Student: The target is a 4-hydroxybenzoyl-CoA thioesterase family protein from Cyanophyceae.

Target sequence: MQASREQKRPLEIELSFPVQTYDIDFAGIVSNIVYIRWLEDLRLALAAPYFPVQKMLENGVAPLLVKTAIEYKQPINIFDKPTGKIWMSKMKSLKWMIDAEIIVAGKVAAIAQQSGCFIALSTRRPVPIPAELSQAYLAQQ

Starting binder: AKLTEDEFKLYFELAEEFADDDDDDDDEDENDRRLLGAILIIANILSFLAPDDDGADVYEQFLEYGLKRLAARR

A model of the two together, with the target as the first chain:
């Protein structure tokens, strides 16, 4: 029965995203730009237990987002109660990749992938992923 | 500012990691095209993030290095 039960979702977290009036575009649904803000909230929440923003500043590094791909499957309206799930779907020595789902009433309303690296704030040049994140990823994959 | 040898190697490794996202890596010509695209992406990032007026210089340095490395793979 337990054959490849399901892919692990390393570092997975979930957030609720209450829909605000200012999230709604002229068509009466959540603007596609709002999803980008939700993804940023999710990424910061994913990293926070292992490498929070204060630790990033202390170490002089920051994540750099390089690519975003998002598919909008169903519109979200002001009465919906969306949640977002995010996990680290792939991590190499320099490159990170997250997958995310926006869920409404048990259905996936949007899916996303984002990838990037880390940079040194002083030089603004790529550096390896902080060990705190890579060790946490390896422990959960 | 001039990139060091260690920086060239690290940034090329980053380009390789971005190029390796595809499930079907058997096609050598397609892999070369993806790696070329990744080299250009990394060169642009280095240029965009460069302080002061160093961007064009850093772009050219990494692009030249990356193209030489890509050609050497044959």
């Amino acid at each position: 029965m337990q054959a490849s039960r399901e892919q692990k979702r390393p570092l997975e977290i979930e957030l609720s995203f209450p829909v605000q009036t200012y999230d709604i575009d002229f068509a009466g649904i959540v603007s596609n730009i709002v999803y980008i803000r939700w993804l940023e909230d999710l990424r910061l929440a994913l990293a926070a237990p292992y490498f929070p923003v204060q630790k990033m500043l202390e170490n002089g590094v920051a994540p750099l987002l390089v690519k975003t791909a998002i598919e909008y499957k169903q519109p979200i309206n002001i009465f919906d109660k969306p949640t977002g799930k995010i996990w680290m779907s792939k991590m190499k020595s320099l490159k990170w990749m997250i997958d995310a789902e926006i869920i409404v009433a048990g259905k996936v309303a949007a899916i996303a992938q984002q990838s990037g690296c880390f940079i040194a704030l002083s030089t603004r040049r790529p550096v390896p992923i902080p060990a705190e994140l890579s060790q946490a990823y390896l422990a959960q994959q | 500012a001039k990139l060091t040898e260690d920086e060239f190697k690290l940034y090329f490794e980053l380009a390789e990691e971005f190029a390796d996202d595809d499930d079907d890596d058997d096609d050598e010509d397609e892999n070369d095209r993806r790696l070329l695209g990744a080299i250009l992406i990394i060169a642009n990032i280095l240029s965009f993030l460069a302080p002061d007026d160093d961007g064009a210089d850093v772009y050219e340095q990494f692009l030249e290095y990356g193209l030489k490395r890509l050609a050497a793979r044959r």

Tutor: All the structures and outcomes we discuss are computed predictions, not laboratory measurements.

Student: The first variant is Glu17Asp + Asp20Asn + Leu49Arg. What do those binder residues touch, and what happens?

Tutor: Glu17, in helix 1, lies against the target's Lys92 to Lys95 loop and hydrogen-bonds to its backbone. Loop residue Asp20 grazes target Lys90 and Lys92, while Leu49, in helix 2, rests on target Leu64, Ile119 and Arg124. Predicted affinity falls, so the starting design remains the incumbent. No reliable bound structure emerges. Aspartate may be too short to reach the backbone, and arginine may suit the hydrophobic patch poorly, but their effects cannot be separated.

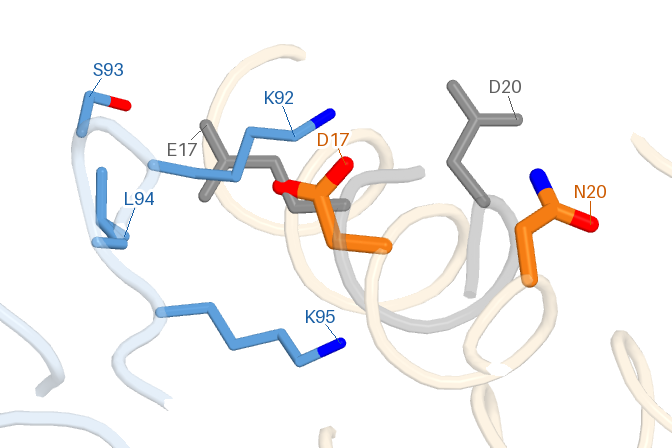
Glu17Asp and Asp20Asn beside target Lys92, Ser93, Leu94 and Lys95, with old side chains gray, new ones orange and target residues blue. Throughout, dashed lines are the polar contacts of just the one model drawn; the text counts only contacts that most of the models share.

Student: What about Glu13Gln, in helix 1?

Tutor: Glu13 hydrogen-bonds to target Ser93 and leans on Leu94. The substitution is expected to help, and this variant becomes the incumbent. Gln13 keeps the Leu94 contact without the hydrogen bond, and binder Glu17 trades packing against target Lys95 for Ser93. Removing a negative charge one turn from Glu17 may let it settle better against the loop.

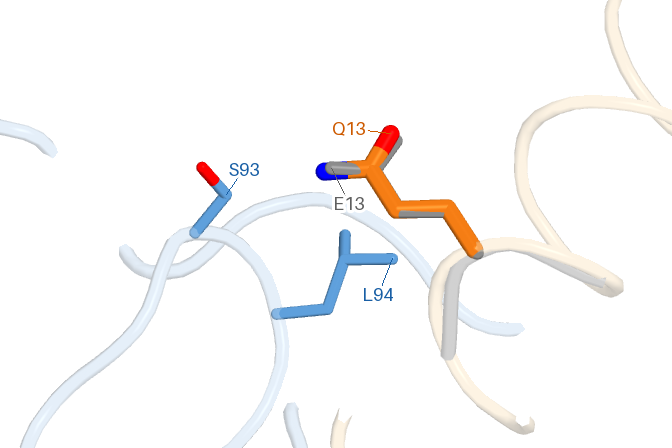
Glu13Gln with target Ser93 and Leu94.

Student: And Leu10Phe, on the same helix?

Tutor: Leu10 sits against target Leu94 and Pro128. Predicted affinity falls sharply. The ring keeps both partners and adds Pro126 and Val127, but binder Leu49 loses target Leu64. Perhaps the rigid bulk shifts how the binder sits, so touching more residues need not mean a better fit.

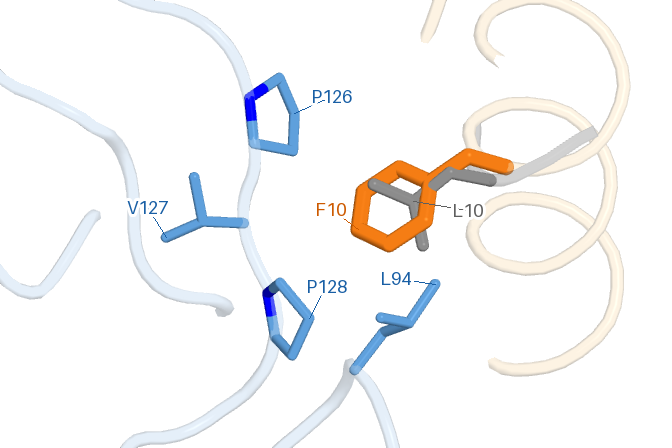
Leu10Phe among target Leu94, Pro126, Val127 and Pro128.

Student: How does Phe18Gly fare?

Tutor: Phe18, late in helix 1, covers target Val66, Lys95 and Gly116. Glycine is expected to hurt badly, and the binder can no longer be placed with confidence. Losing the ring probably empties an important packing site, and glycine may also loosen the helix.

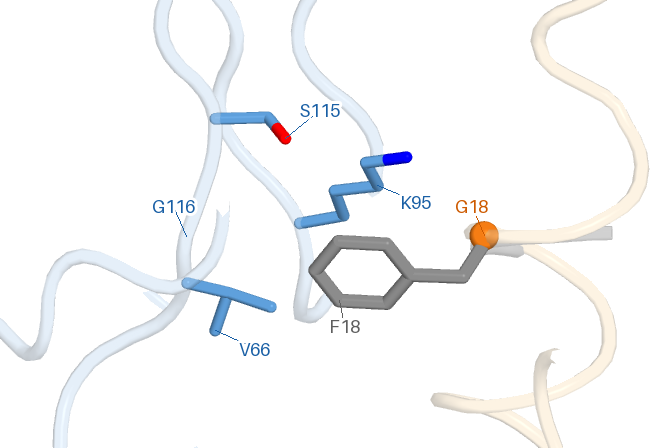
Phe18Gly with target Val66, Lys95, Ser115 and Gly116.

Student: What does Ala1Ser do at the binder's N-terminus?

Tutor: Ala1 only brushes target Arg125. Predicted affinity is essentially unchanged, so alanine stays. Serine does hydrogen-bond to Arg125, but a bond from a flexible chain end may gain little over bonding to water.

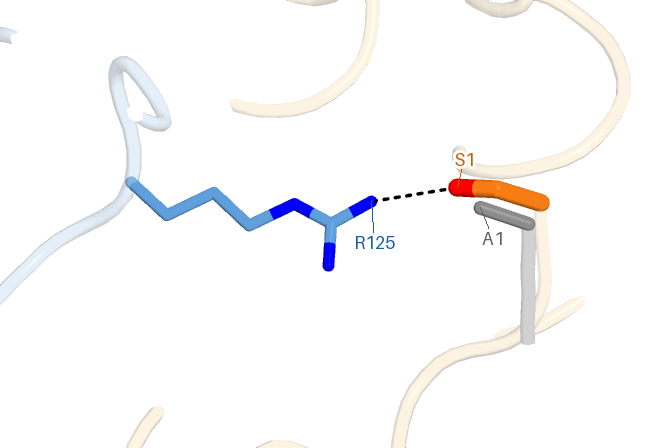
Ala1Ser next to target Arg125.

Student: What about Arg69Glu, in helix 3?

Tutor: Arg69 has no lasting contact with the target. Reversing its charge leaves predicted affinity about level, and the incumbent stands. Glutamate finds no partner either. Binder Leu49 loses target Leu64, which suggests that this loss alone does not explain the Leu10Phe result.

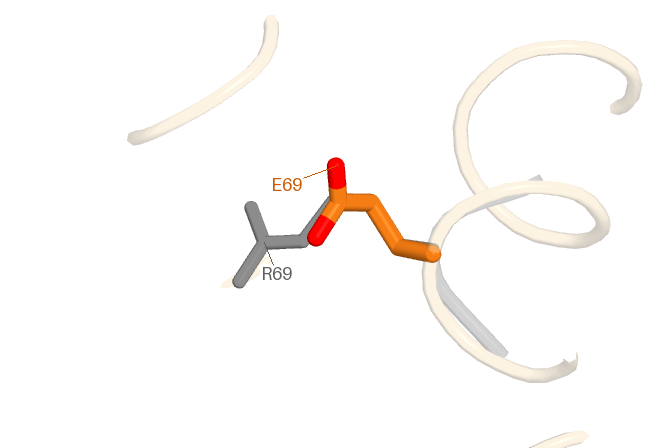
Arg69Glu, with no target residue near enough to show.

Student: And Asp21Asn, in the loop after helix 1?

Tutor: Asp21 forms a salt bridge with target Lys95 in the starting design, but has no stable partner in the incumbent. The substitution is expected to be neutral and is not kept. Asparagine is likewise unengaged, so this charge seems dispensable.

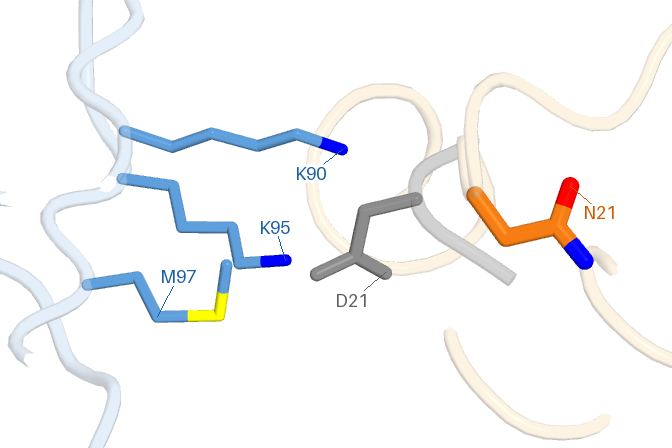
Asp21Asn near target Lys90, Lys95 and Met97.

Student: What happens with Ile41Leu, in helix 2?

Tutor: Ile41 just reaches target Val66. Predicted affinity rises, making this the new incumbent. Leu41 now packs properly against that strand residue. Leucine has the same size but branches farther from the backbone, which probably puts its methyl groups where the valine can meet them.

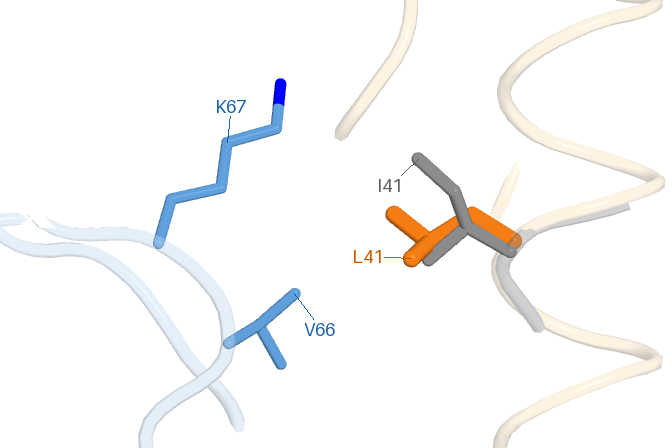
Ile41Leu facing target Val66 and Lys67.

Student: How about Glu7Tyr, early in helix 1?

Tutor: Glu7 makes a salt bridge with target Arg125. The result is a large fall in predicted affinity. Tyrosine lies against Arg125 and hydrogen-bonds to it, while binder Leu46 loses target Pro126. A bulky neutral ring is apparently a poor substitute for the charge pair.

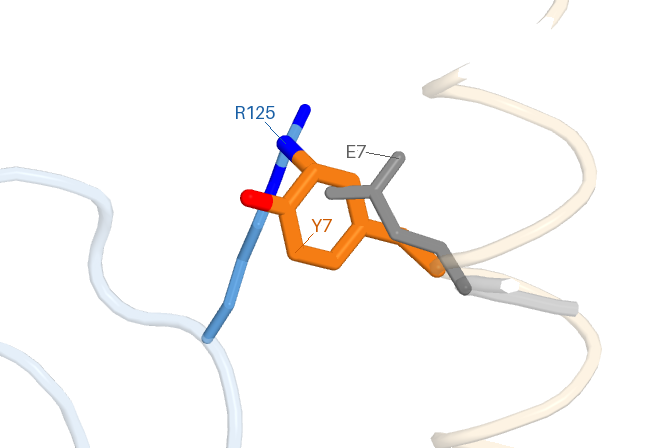
Glu7Tyr beside target Arg125.

Student: And Val58Ile, in helix 3?

Tutor: Val58 makes glancing contact with target Arg125. Predicted affinity holds steady, and valine stays. Isoleucine remains just as marginal, so its extra carbon seems to buy nothing. Binder Phe18 loses a contact with target Ser115 at no evident cost.

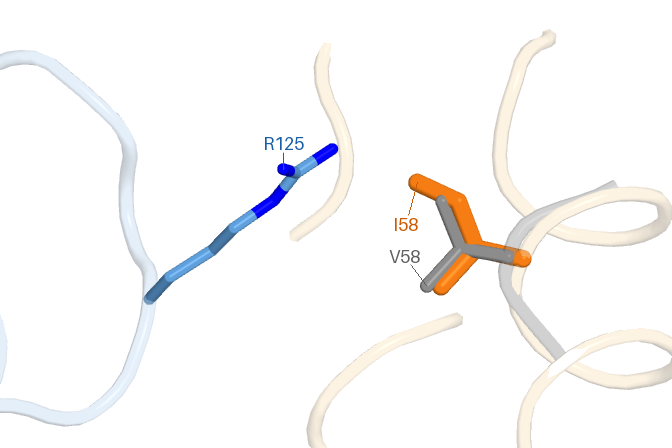
Val58Ile near target Arg125.

Student: What does Arg69Glu do now that the incumbent carries Leu41?

Tutor: Arg69 still lacks a target partner. Again the substitution is expected neither to help nor to hurt, and it is dropped. Glu69 stays out of the interface, although binder Phe18 slips off target Ser115.

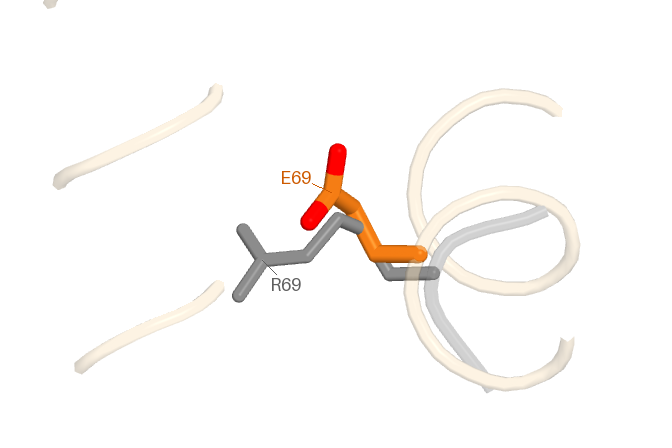
Arg69Glu, with the target too distant to be drawn.

Student: What comes of Phe8Leu + Leu10Met + Tyr11Ser, all in helix 1?

Tutor: In the incumbent, Phe8 has no regular target contact, Leu10 rests on target Leu94, and Tyr11 lies over target Arg125 and Pro126. Predicted affinity rises, and all three substitutions are carried forward. Leu8 remains unengaged, Met10 spans target Leu94, Val127 and Pro128, and Ser11 scarcely meets Pro126. Meanwhile, binder Ala1 and Lys2 gain backbone hydrogen bonds to target Arg125, and binder Leu3 packs against it.

Flexible methionine may fit where phenylalanine does not, and removing the tyrosine ring may let the N-terminus close around Arg125. Since the substitutions arrive together, none can take the credit alone.

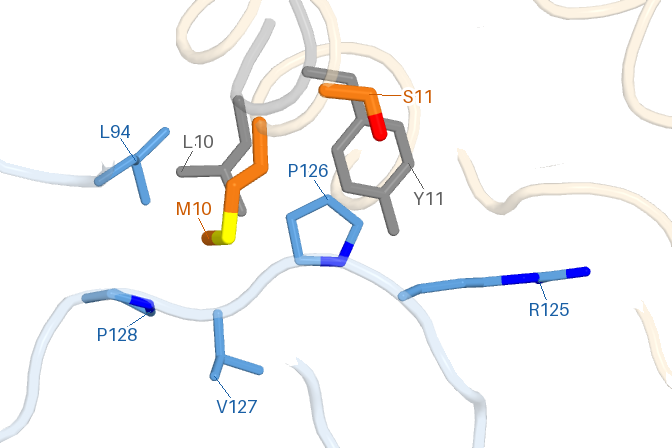
Leu10Met and Tyr11Ser with target Leu94, Arg125, Pro126, Val127 and Pro128.

Student: How does Ala56Pro do, in helix 3?

Tutor: Ala56 does not engage the target. There is little change in predicted affinity, so the incumbent remains. Proline adds no contact, and binder Leu49 loses target Ile119. A position near the start of the helix may explain why proline is tolerated.

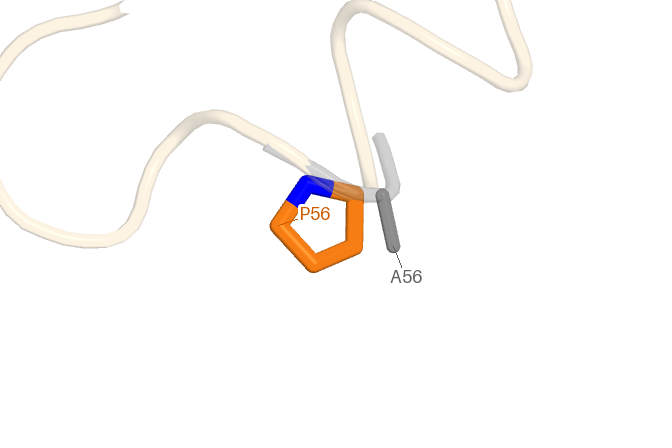
Ala56Pro, with no target residue in range.

Student: And Asp54Glu, in the preceding loop?

Tutor: Asp54 has no consistent partner on the target. Predicted affinity stays about the same, and aspartate is retained. Glutamate carries the same charge farther out but still finds nothing to hold.

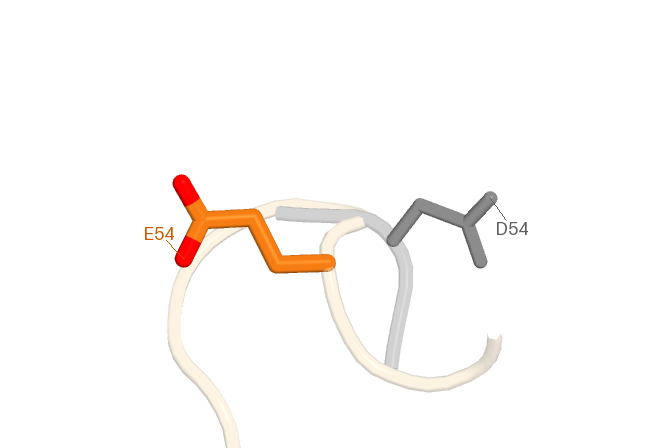
Asp54Glu, without nearby target residues.

Student: What about Lys68Ala, in helix 3?

Tutor: Lys68 lies outside the interface. Trimming it is expected to make no real difference, and the variant is set aside. Alanine makes no steady contact itself. Elsewhere, binder Phe18 gains target Lys67, binder Asp21 gains a backbone hydrogen bond to target Lys90, and binder Leu49 loses target Ile119. These shifts may be minor or may cancel out.

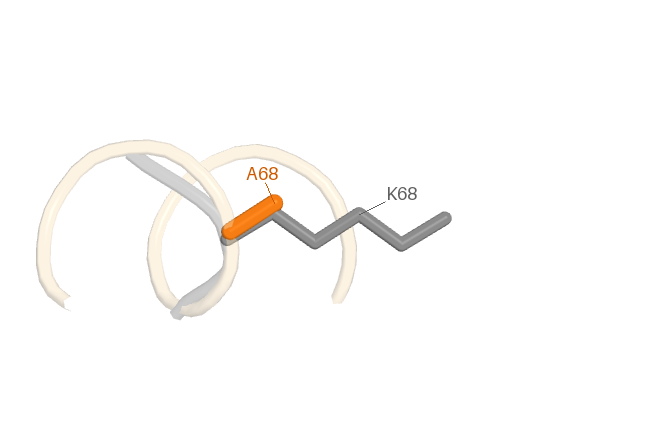
Lys68Ala, with no target residue close enough to appear.

Student: What happens with Glu7His + Gln13Asn + Phe18Ile?

Tutor: Along helix 1, Glu7 lies against target Arg125 in a salt bridge, Gln13 leans on target Leu94, and Phe18 covers target Val66, Lys95, Ser115 and Gly116. Predicted affinity falls steeply. His7 still packs against Arg125, but a hydrogen bond replaces the salt bridge. Asn13 hardly reaches Leu94, and Ile18 only skims Val66 and Lys95. The binder's N-terminal backbone bonds to Arg125 vanish, and its Met10 exchanges target Val127 for Pro126.

The losses at positions 7 and 18 echo Glu7Tyr and Phe18Gly, making both plausible causes, though each substitution's share is unknown.

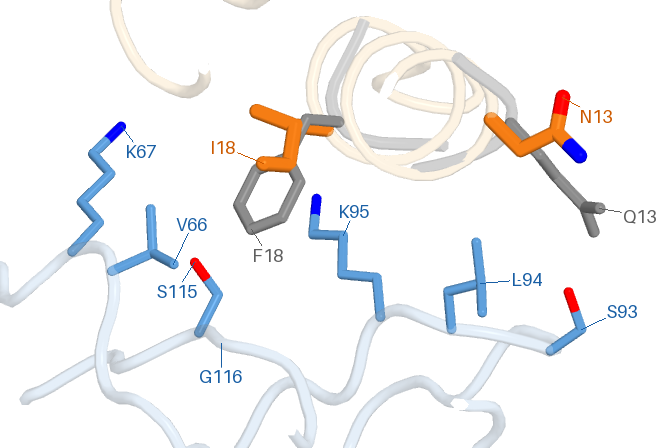
Phe18Ile and Gln13Asn with target residues including Val66, Leu94, Lys95, Ser115 and Gly116.

Student: And Leu36Ile, in helix 2?

Tutor: Leu36 makes no sustained contact with the target. Predicted affinity hardly moves, and leucine stays. Isoleucine makes none either, as might be expected of a conservative swap away from the interface.

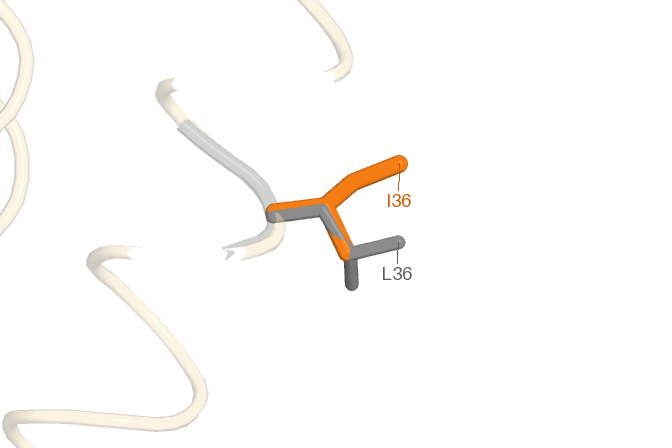
Leu36Ile, with no target residue nearby.

Student: Which design is best overall?

Tutor: It is the incumbent carrying Phe8Leu + Leu10Met + Tyr11Ser + Glu13Gln + Ile41Leu. Its predicted affinity is far above that of the starting design, and its interface is modelled with confidence.

Final binder: AKLTEDELKMSFQLAEEFADDDDDDDDEDENDRRLLGAILLIANILSFLAPDDDGADVYEQFLEYGLKRLAARR

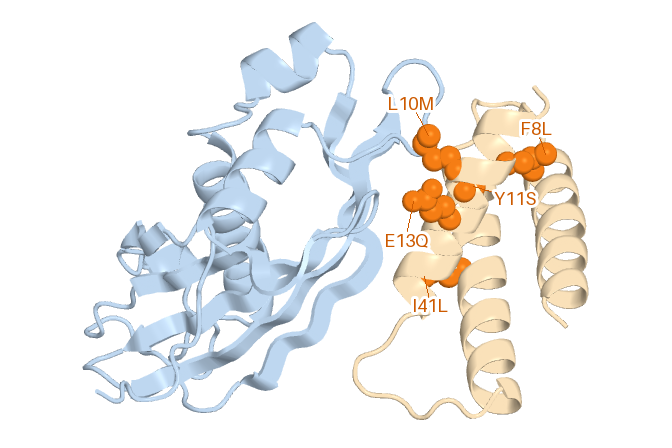
The whole final complex, with the target pale blue, the binder pale orange and side chains that differ from the start as orange spheres.

Student: So what does this target want from a binder?

Tutor: The predictions favor well-fitted hydrophobic packing flanked by polar anchors. On the target's strands, they favor an aromatic ring at binder position 18 and leucine at 41, both meeting target Val66. Binder Leu14, Ile45, Leu46 and Leu49 extend this nonpolar surface, though none is varied alone.

On one side, binder Glu17 hydrogen-bonds to the backbone of target Ser93 to Lys95 and probably needs its full length, with neutral glutamine preferred to glutamate at 13. Binder Asp20 and Asp22 pair with target Lys92 and Lys90 nearby. On the other side, the predictions favor a negative charge at position 7 for target Arg125. Methionine at 10 and a small serine at 11 are favored as a set with leucine at 8, and accompany extra N-terminal contacts with that arginine.

The predictions argue against removing the ring at 18, replacing the acid at 7 or putting phenylalanine at 10. Less certainly, they argue against shortening 17 or charging 49. The substitutions in helix 3 and at other positions outside the interface leave predicted affinity about where it is.